Engineer: What surface of the target does the binder cover?

Analyst: The target is a nucleotidyltransferase domain-containing protein from the TACK group, possibly just one domain of it. The covered surface spans a largely hydrophobic helix, a strand, nearby acidic residues and a second helical region with mixed charges. The structures and effects described here are all computed predictions, with none measured.

Engineer: The target sequence is MEKIVKRRIKVRDKVIKDAKSFVRCVSKIIKIKNAILFGSYARGDFNAWSDVDILIVADDEIPSNPIHRLEMIMKCIQKYPFIEPIIVNSIEYSRLKKKKNPIIQECEKYGIELI

The starting design, a three-helix minibinder, is MTLEEFLEELAEVAKEEIDRSARRFFRQFLIQLQDDPDNEKKYLRQLREFVRNNKPEANDVVDKLEDELERFREQ

Predicted complex (target, then binder):
Amino acid sequence: MEKIVKRRIKVRDKVIKDAKSFVRCVSKIIKIKNAILFGSYARGDFNAWSDVDILIVADDEIPSNPIHRLEMIMKCIQKYPFIEPIIVNSIEYSRLKKKKNPIIQECEKYGIELI
Amino acid sequence: MTLEEFLEELAEVAKEEIDRSARRFFRQFLIQLQDDPDNEKKYLRQLREFVRNNKPEANDVVDKLEDELERFREQ
């Protein structure tokens, strides 16, 4: 019991460390207001197949085209292929929050700030 | 069912039908569509162009997505 819990804490700590390194990579490309780990690693119910979900809240002009938005940071994604980012700007974050978007609600309830 | 809940279900279904490298673009498309649904045609054209040029095996998924969006709007 204690051994399994310690192992899970180590796995999660390593994931958070890698997530912070990913965010540092992204921050060299765009100005970031916040970066939030969400999903199973934030909640603690992850398994070996879980994605590492990160919401990037940009404080910068970013493309409206969803494809171009992710292509901006493709080099960071390729370096950390287990990380699944979503990129929004501050205005989009606020509007999605008012609409009770499930991802934003998850970030508000369980999210771990990476900055 | 709300538009937000519908779009999240589509994202989960897409995980099973498309590979990981394309899947993240569908998820980004869906969250931007939820924020700005008046631009659905523009976002969908952009996603379709990407899939056609880079992941043609996912064209079927884009067709299904477009059909489901039309059905949702007509309820």

The first candidate changes binder E to P at position 8 and Y to F at position 43. In helix 1, E8 rests against target P102, and in helix 3, Y43 meets target P66. What happens?

Analyst: The pair is predicted to be severely damaging. Neither new residue holds a contact. Proline probably disrupts helix 1, though the loss of the tyrosine hydroxyl may also matter. The starting design remains the reference, the best so far, on which each candidate is built.

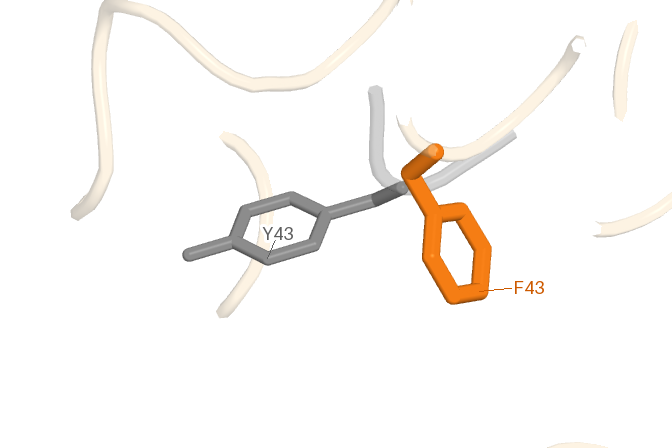
Y to F at position 43, with the old binder overlaid on the new pose, old side chain gray and new orange; target residues, blue in close-ups, are too distant to appear. Dashes in these pictures mark polar contacts in a single prediction; the text goes by what most predictions agree on, which may be fewer bonds.

Engineer: What about F to L at position 29 and F to E at position 50? Binder F29, in helix 2, touches target P66, and F50, in helix 3, touches target I67.

Analyst: The predicted effect is strongly negative, and the binder has no reliable placement. Both rings cover hydrophobic surface, so shrinking one and replacing the other with a charge plausibly undermines that packing.

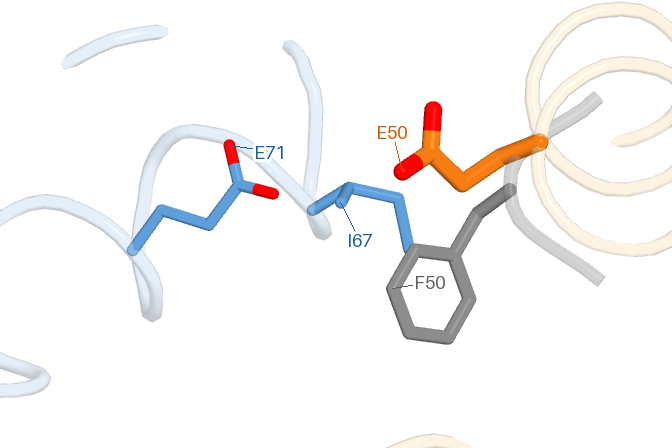
F to E at position 50, overlaid on the earlier pose, near target I67 and E71.

Engineer: Suppose we take E to D at position 4 and F to G at position 29. Binder E4, in helix 1, lies against target K99, and F29 against target P66.

Analyst: That is predicted to impair binding. D4 loses its contact and G29 only grazes target P66. The pose shifts, with binder M1 and F6 now meeting that proline, perhaps filling space the ring vacates.

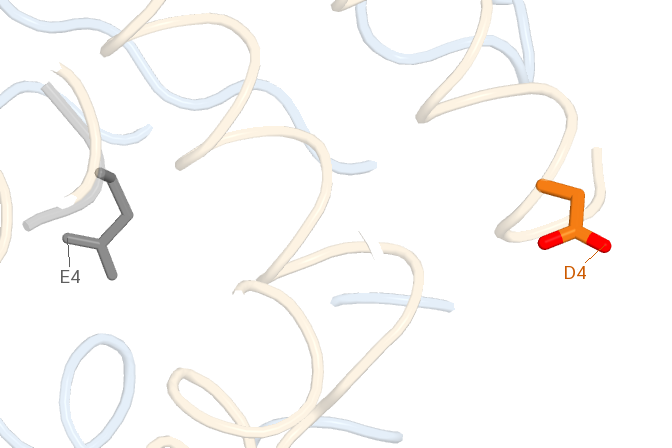
E to D at position 4, with the old binder overlaid on the new pose and no target residue close enough to draw.

Engineer: Another candidate has E to R at position 4, R to G at 24, Y to E at 43 and F to I at 50. Binder R24, in helix 2, touches target L70 and I77 and forms a salt bridge with E84. The other three meet target K99, P66 and I67, respectively.

Analyst: These mutations are predicted to be very harmful, leaving the pose uncertain. Glycine removes both packing and a charge pair and tends to weaken helices, making it a suspect, but any of the four could contribute.

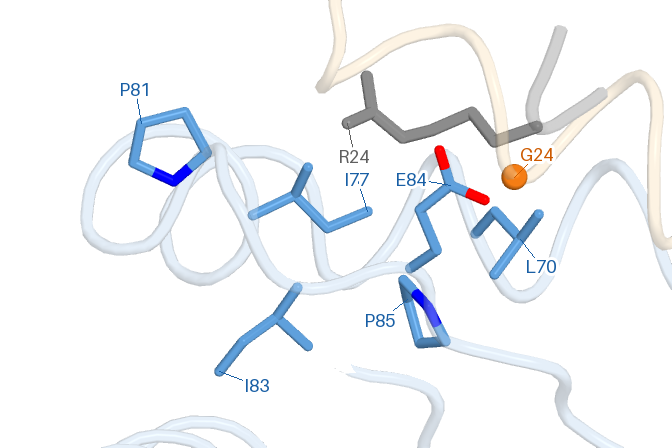
R to G at position 24, with target L70, I77, P81, I83, E84 and P85.

Engineer: How about R to F at position 23 and I to V at position 31, both in helix 2? Binder R23 has no lasting target contact, while I31 sits against target I86 and L96.

Analyst: This is predicted to be advantageous and becomes the reference. F23 also stays off the target, and V31 keeps only target I86. Binder R27 gains target I103, and Q34 adds a hydrogen bond to the target K99 backbone. The smaller valine may let its neighbors settle closer, although F23 could act through the binder's own fold.

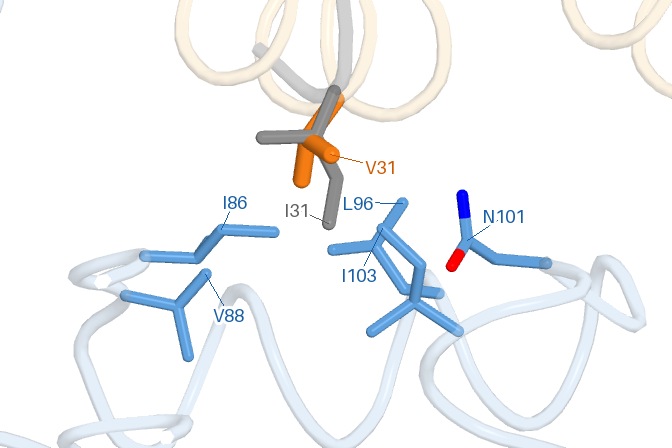
I to V at position 31, with target I86, V88, L96, N101 and I103.

Engineer: Consider R to Q at position 27 and D to A at 35, also in helix 2. Binder R27 pairs with target D53, hydrogen bonds to the E84 backbone and touches I86 and I103. Binder D35 pairs with target R95 and contacts L96 and K99, but sits near the like-charged E92.

Analyst: The pair is predicted to be tolerated, with essentially no change, so the reference stays. Q27 keeps target I86, and A35 keeps target E92 and L96. Relief from repulsion may offset the lost salt bridges, or those bridges may contribute little.

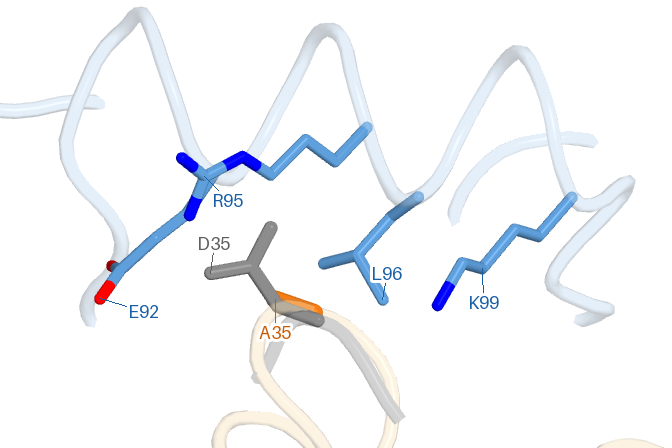
D to A at position 35, with target E92, R95, L96 and K99.

Engineer: What of R to K at position 20 with F to Q at 29? In helix 2, binder R20 bridges target D51 and E84 and hydrogen bonds to the P81 and F82 backbone. Binder F29 covers target P66.

Analyst: Binding is predicted to be greatly impaired, and no dependable pose emerges. Lysine preserves the charge, whereas glutamine puts a polar group where a ring covers proline, so I suspect position 29 more.

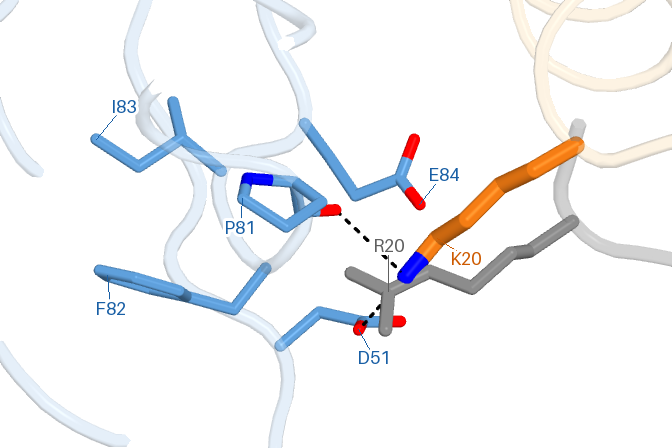
R to K at position 20, with target D51, P81, F82, I83 and E84.

Engineer: Now take F to L at position 25, R to N at 27, Q to W at 32 and Q to F at 46. In helix 2, binder F25 covers target I67, L70 and M74, R27 pairs with target D53, and Q32 hydrogen bonds to the target S64 backbone beside P66 and R69. In helix 3, binder Q46 touches target N65.

Analyst: The set is predicted to be highly damaging. With no trustworthy pose, the cause is unclear. Leucine may underfill the hydrophobic patch, and tryptophan may crowd the glutamine's site.

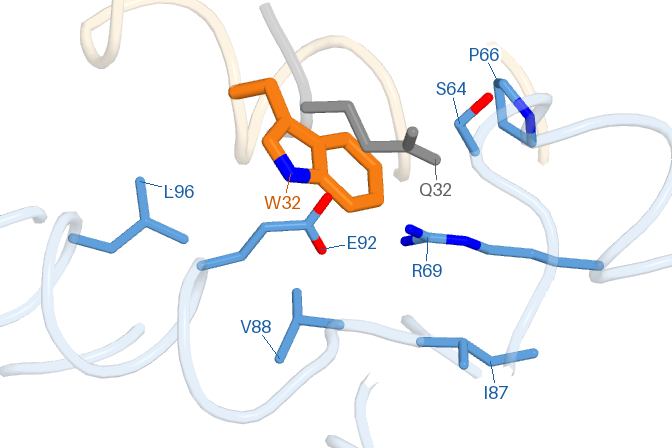
Q to W at position 32, with target S64, P66, R69, I87, V88, E92 and L96.

Engineer: And R to K at position 20 with Q to F at 32? That alters the binder's bridge to target D51 and E84 and its hydrogen bond to target S64.

Analyst: The predicted effect is sharply negative, with the placement unresolved. Phenylalanine's side chain cannot make glutamine's hydrogen bond and may be too bulky here, though lysine's share isn't isolated.

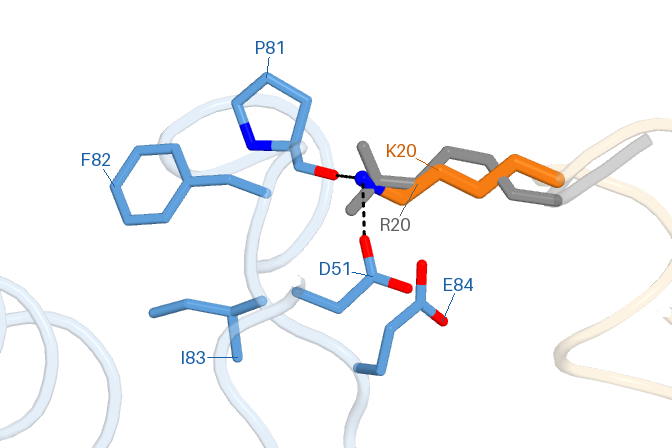
R to K at position 20, beside target D51 and the stretch from P81 to E84.

Engineer: What follows from E to Q at position 4, R to Y at 20, F to I at 25 and F to V at 50? Binder E4 now only brushes target K99 and K100, R20 pairs with the two target acids, and both rings meet target I67.

Analyst: Together they are predicted to be very harmful, and the binder finds no convincing pose. Losing the positive charge while shrinking two hydrophobic side chains probably weakens separate anchors at once.

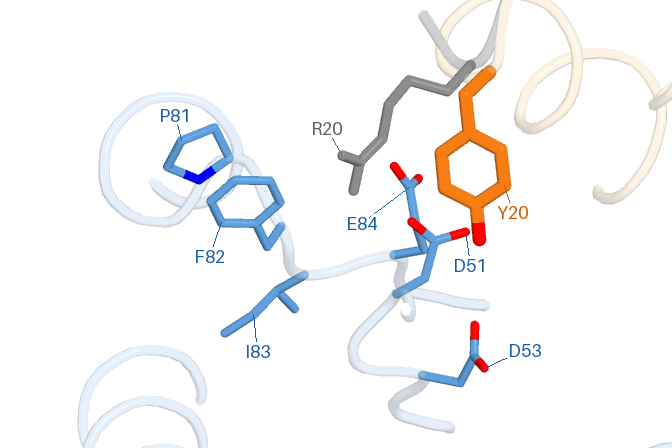
R to Y at position 20, overlaid on the earlier pose, with target D51, D53 and P81 through E84.

Engineer: Take E to V at position 8 and P to Q at 37. Binder E8 touches target P102, and P37, in a loop, skims target K99.

Analyst: The candidate is predicted to impair binding substantially. V8 still meets target P102, Q37 makes no stable contact, and binder K15 gains a salt bridge to target D51. These contacts don't explain the drop. Valine may weaken the helix, or the loop may need proline's rigidity.

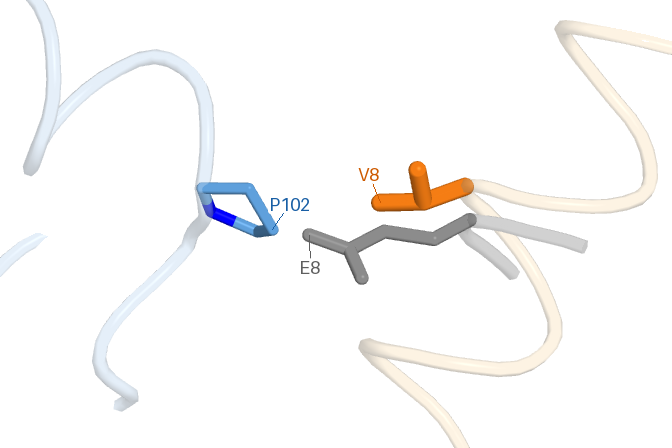
E to V at position 8, beside target P102.

Engineer: What about R to K at position 20, R to Q at 27, Q to A at 34 and D to A at 35? Binder R20 pairs with target D51 and E84, R27 with D53, and D35 with R95. Binder Q34, in helix 2, touches target L96 and hydrogen bonds to K99 and N101.

Analyst: This combination is predicted to be helpful and becomes the reference. K20 keeps both salt bridges, and binder K15 adds one to target D51. Q27 touches target I86, A34 keeps a backbone hydrogen bond to target K99, and A35 meets target E92 and L96. The mutations at 27 and 35 are neutral as a pair, so the gain probably involves K20 or the helix-favoring A34. Lysine's fit here also casts suspicion on its earlier partners, Q29 and F32.

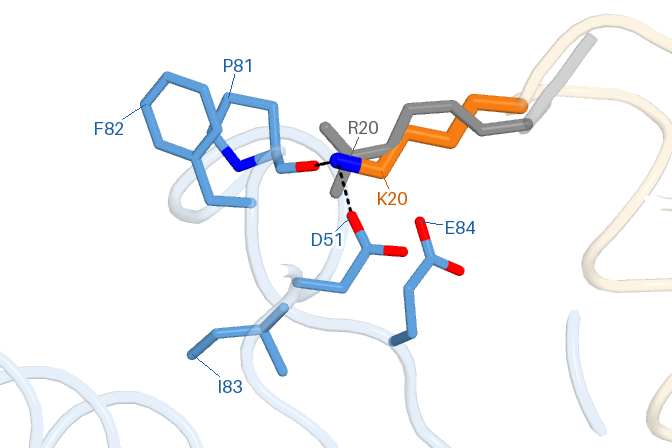
R to K at position 20, facing target D51, E84 and the intervening P81, F82 and I83.

Engineer: Suppose we make K to D at position 20 and A to G at 35. Binder K20 pairs with target D51 and E84, and A35 rests on target E92 and L96.

Analyst: The predicted effect is heavily negative. D20 faces two like charges, and G35 hardly reaches target R95 and L96. Repulsion is the likely problem, perhaps compounded by a looser helix.

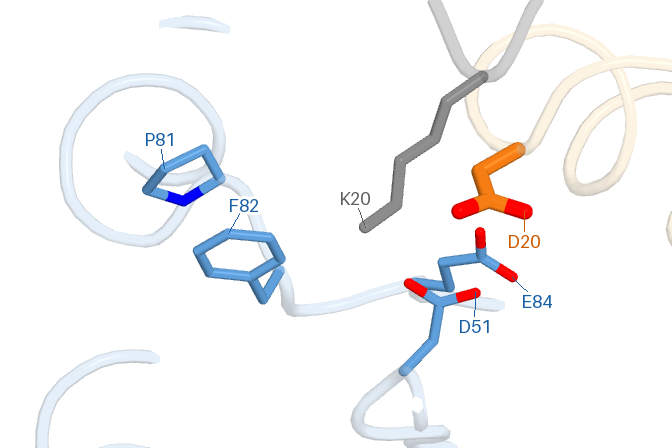
K to D at position 20, with target D51, P81, F82 and E84.

Engineer: How do K to R at position 20, F to I at 25, D to E at 36 and Y to L at 43 fare? Binder K20 bridges the target acids, F25 covers target I67, L70 and M74, loop residue D36 grazes target R95, and Y43 meets target P66.

Analyst: They are predicted to be damaging. R20 keeps both bridges, E36 gains one to target R95, and L43 still touches target P66. However, I25 misses target M74, and binder F29 loses target P66. Thinner hydrophobic packing seems to outweigh the added charge pair.

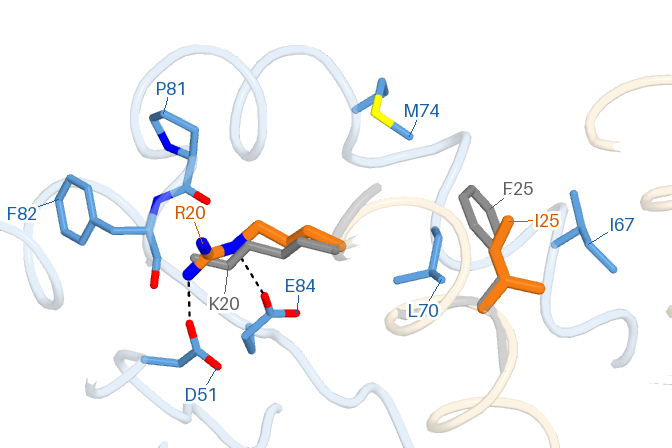
K to R at position 20 and F to I at position 25, with target D51, I67, L70, M74, P81, F82 and E84.

Engineer: Consider V to L at position 31 and K to G at 42. Binder V31 touches target I86, while K42, in helix 3, just reaches target S64.

Analyst: The pair is predicted to impair binding. G42 has no persistent contact, while L31 spreads across target I86, V88 and L96. That wider contact brings no net benefit, possibly because leucine crowds the site or glycine destabilizes helix 3.

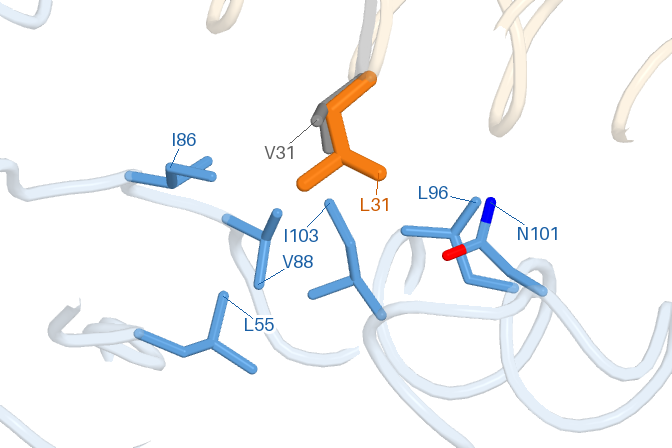
V to L at position 31, with target L55, I86, V88, L96, N101 and I103.

Engineer: What about E to D at position 4, F to V at 25, A to F at 35 and F to L at 50? Binder E4 touches target K99, N101 and P102, A35 meets target E92 and L96, and the rings cover the target's I67 patch.

Analyst: The set is predicted to be severely harmful, with no credible pose. Smaller side chains may again leave that patch underfilled, and a ring at 35 may not fit.

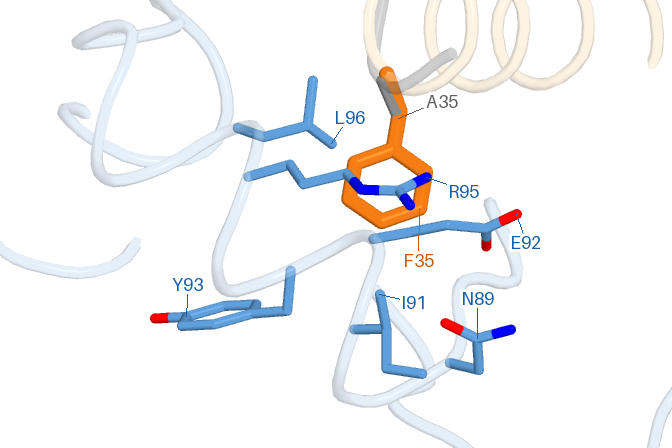
A to F at position 35, overlaid on the earlier pose, with target N89, I91, E92, Y93, R95 and L96.

Engineer: And E to Q at position 4 with D to Y at 36? Binder E4 lies along target K99, N101 and P102, and D36 has only a glancing contact with target R95.

Analyst: This is predicted to improve binding and becomes the reference. Q4 keeps target K99 and hydrogen bonds to N101, while Y36 lies against target E92 and R95. Binder A35 gains a backbone hydrogen bond to target R95, and binder K42 a hydrogen bond to target S64. The amide may suit asparagine and the ring may cover those long side chains, but their effects aren't separated.

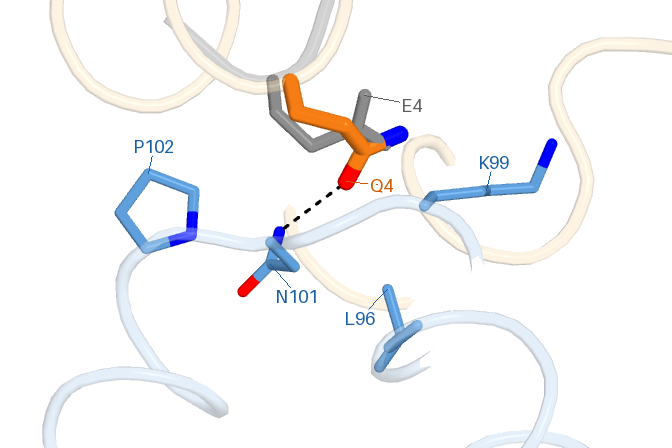
E to Q at position 4, with target L96, K99, N101 and P102.

Engineer: Which design is best overall?

Analyst: That one, with a confidently modelled interface and predicted binding far better than the start's. It carries Q4, K20, F23, Q27, V31, A34, A35 and Y36, and its sequence is MTLQEFLEELAEVAKEEIDKSAFRFFQQFLVQLAAYPDNEKKYLRQLREFVRNNKPEANDVVDKLEDELERFREQ

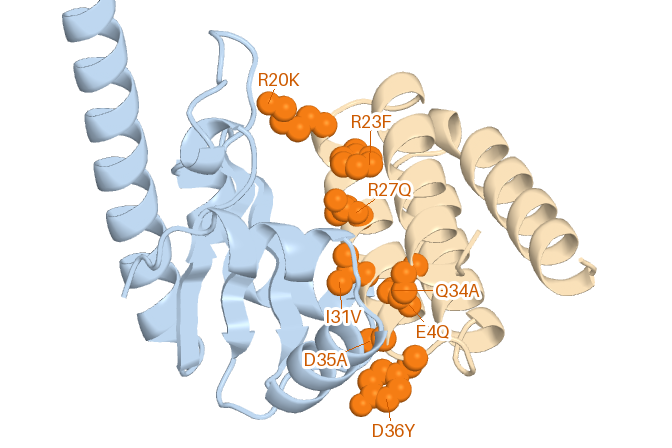
The whole final complex, target pale blue and binder pale orange, with side chains that differ from the start as orange spheres.

Engineer: So what does this target want from a binder?

Analyst: The predictions favor aromatic rings at binder positions 25, 29, 43 and 50, over the target patch formed by P66, I67, L70 and M74. They favor positive charges at binder 20 and 24, facing target D51 and E84. Binder glutamines 28 and 32 supply hydrogen bonds to the target backbone at I87 and S64, although 28 is never varied. The best design also has a compact valine at 31, alanines at 34 and 35, glutamine at 4 and tyrosine at 36.

Since mutations always come in groups, each preference is an inference. The predictions argue against shrinking those rings, placing an acid at 20, adding aromatic bulk at 32 or 35, and putting glycine or proline into the helices.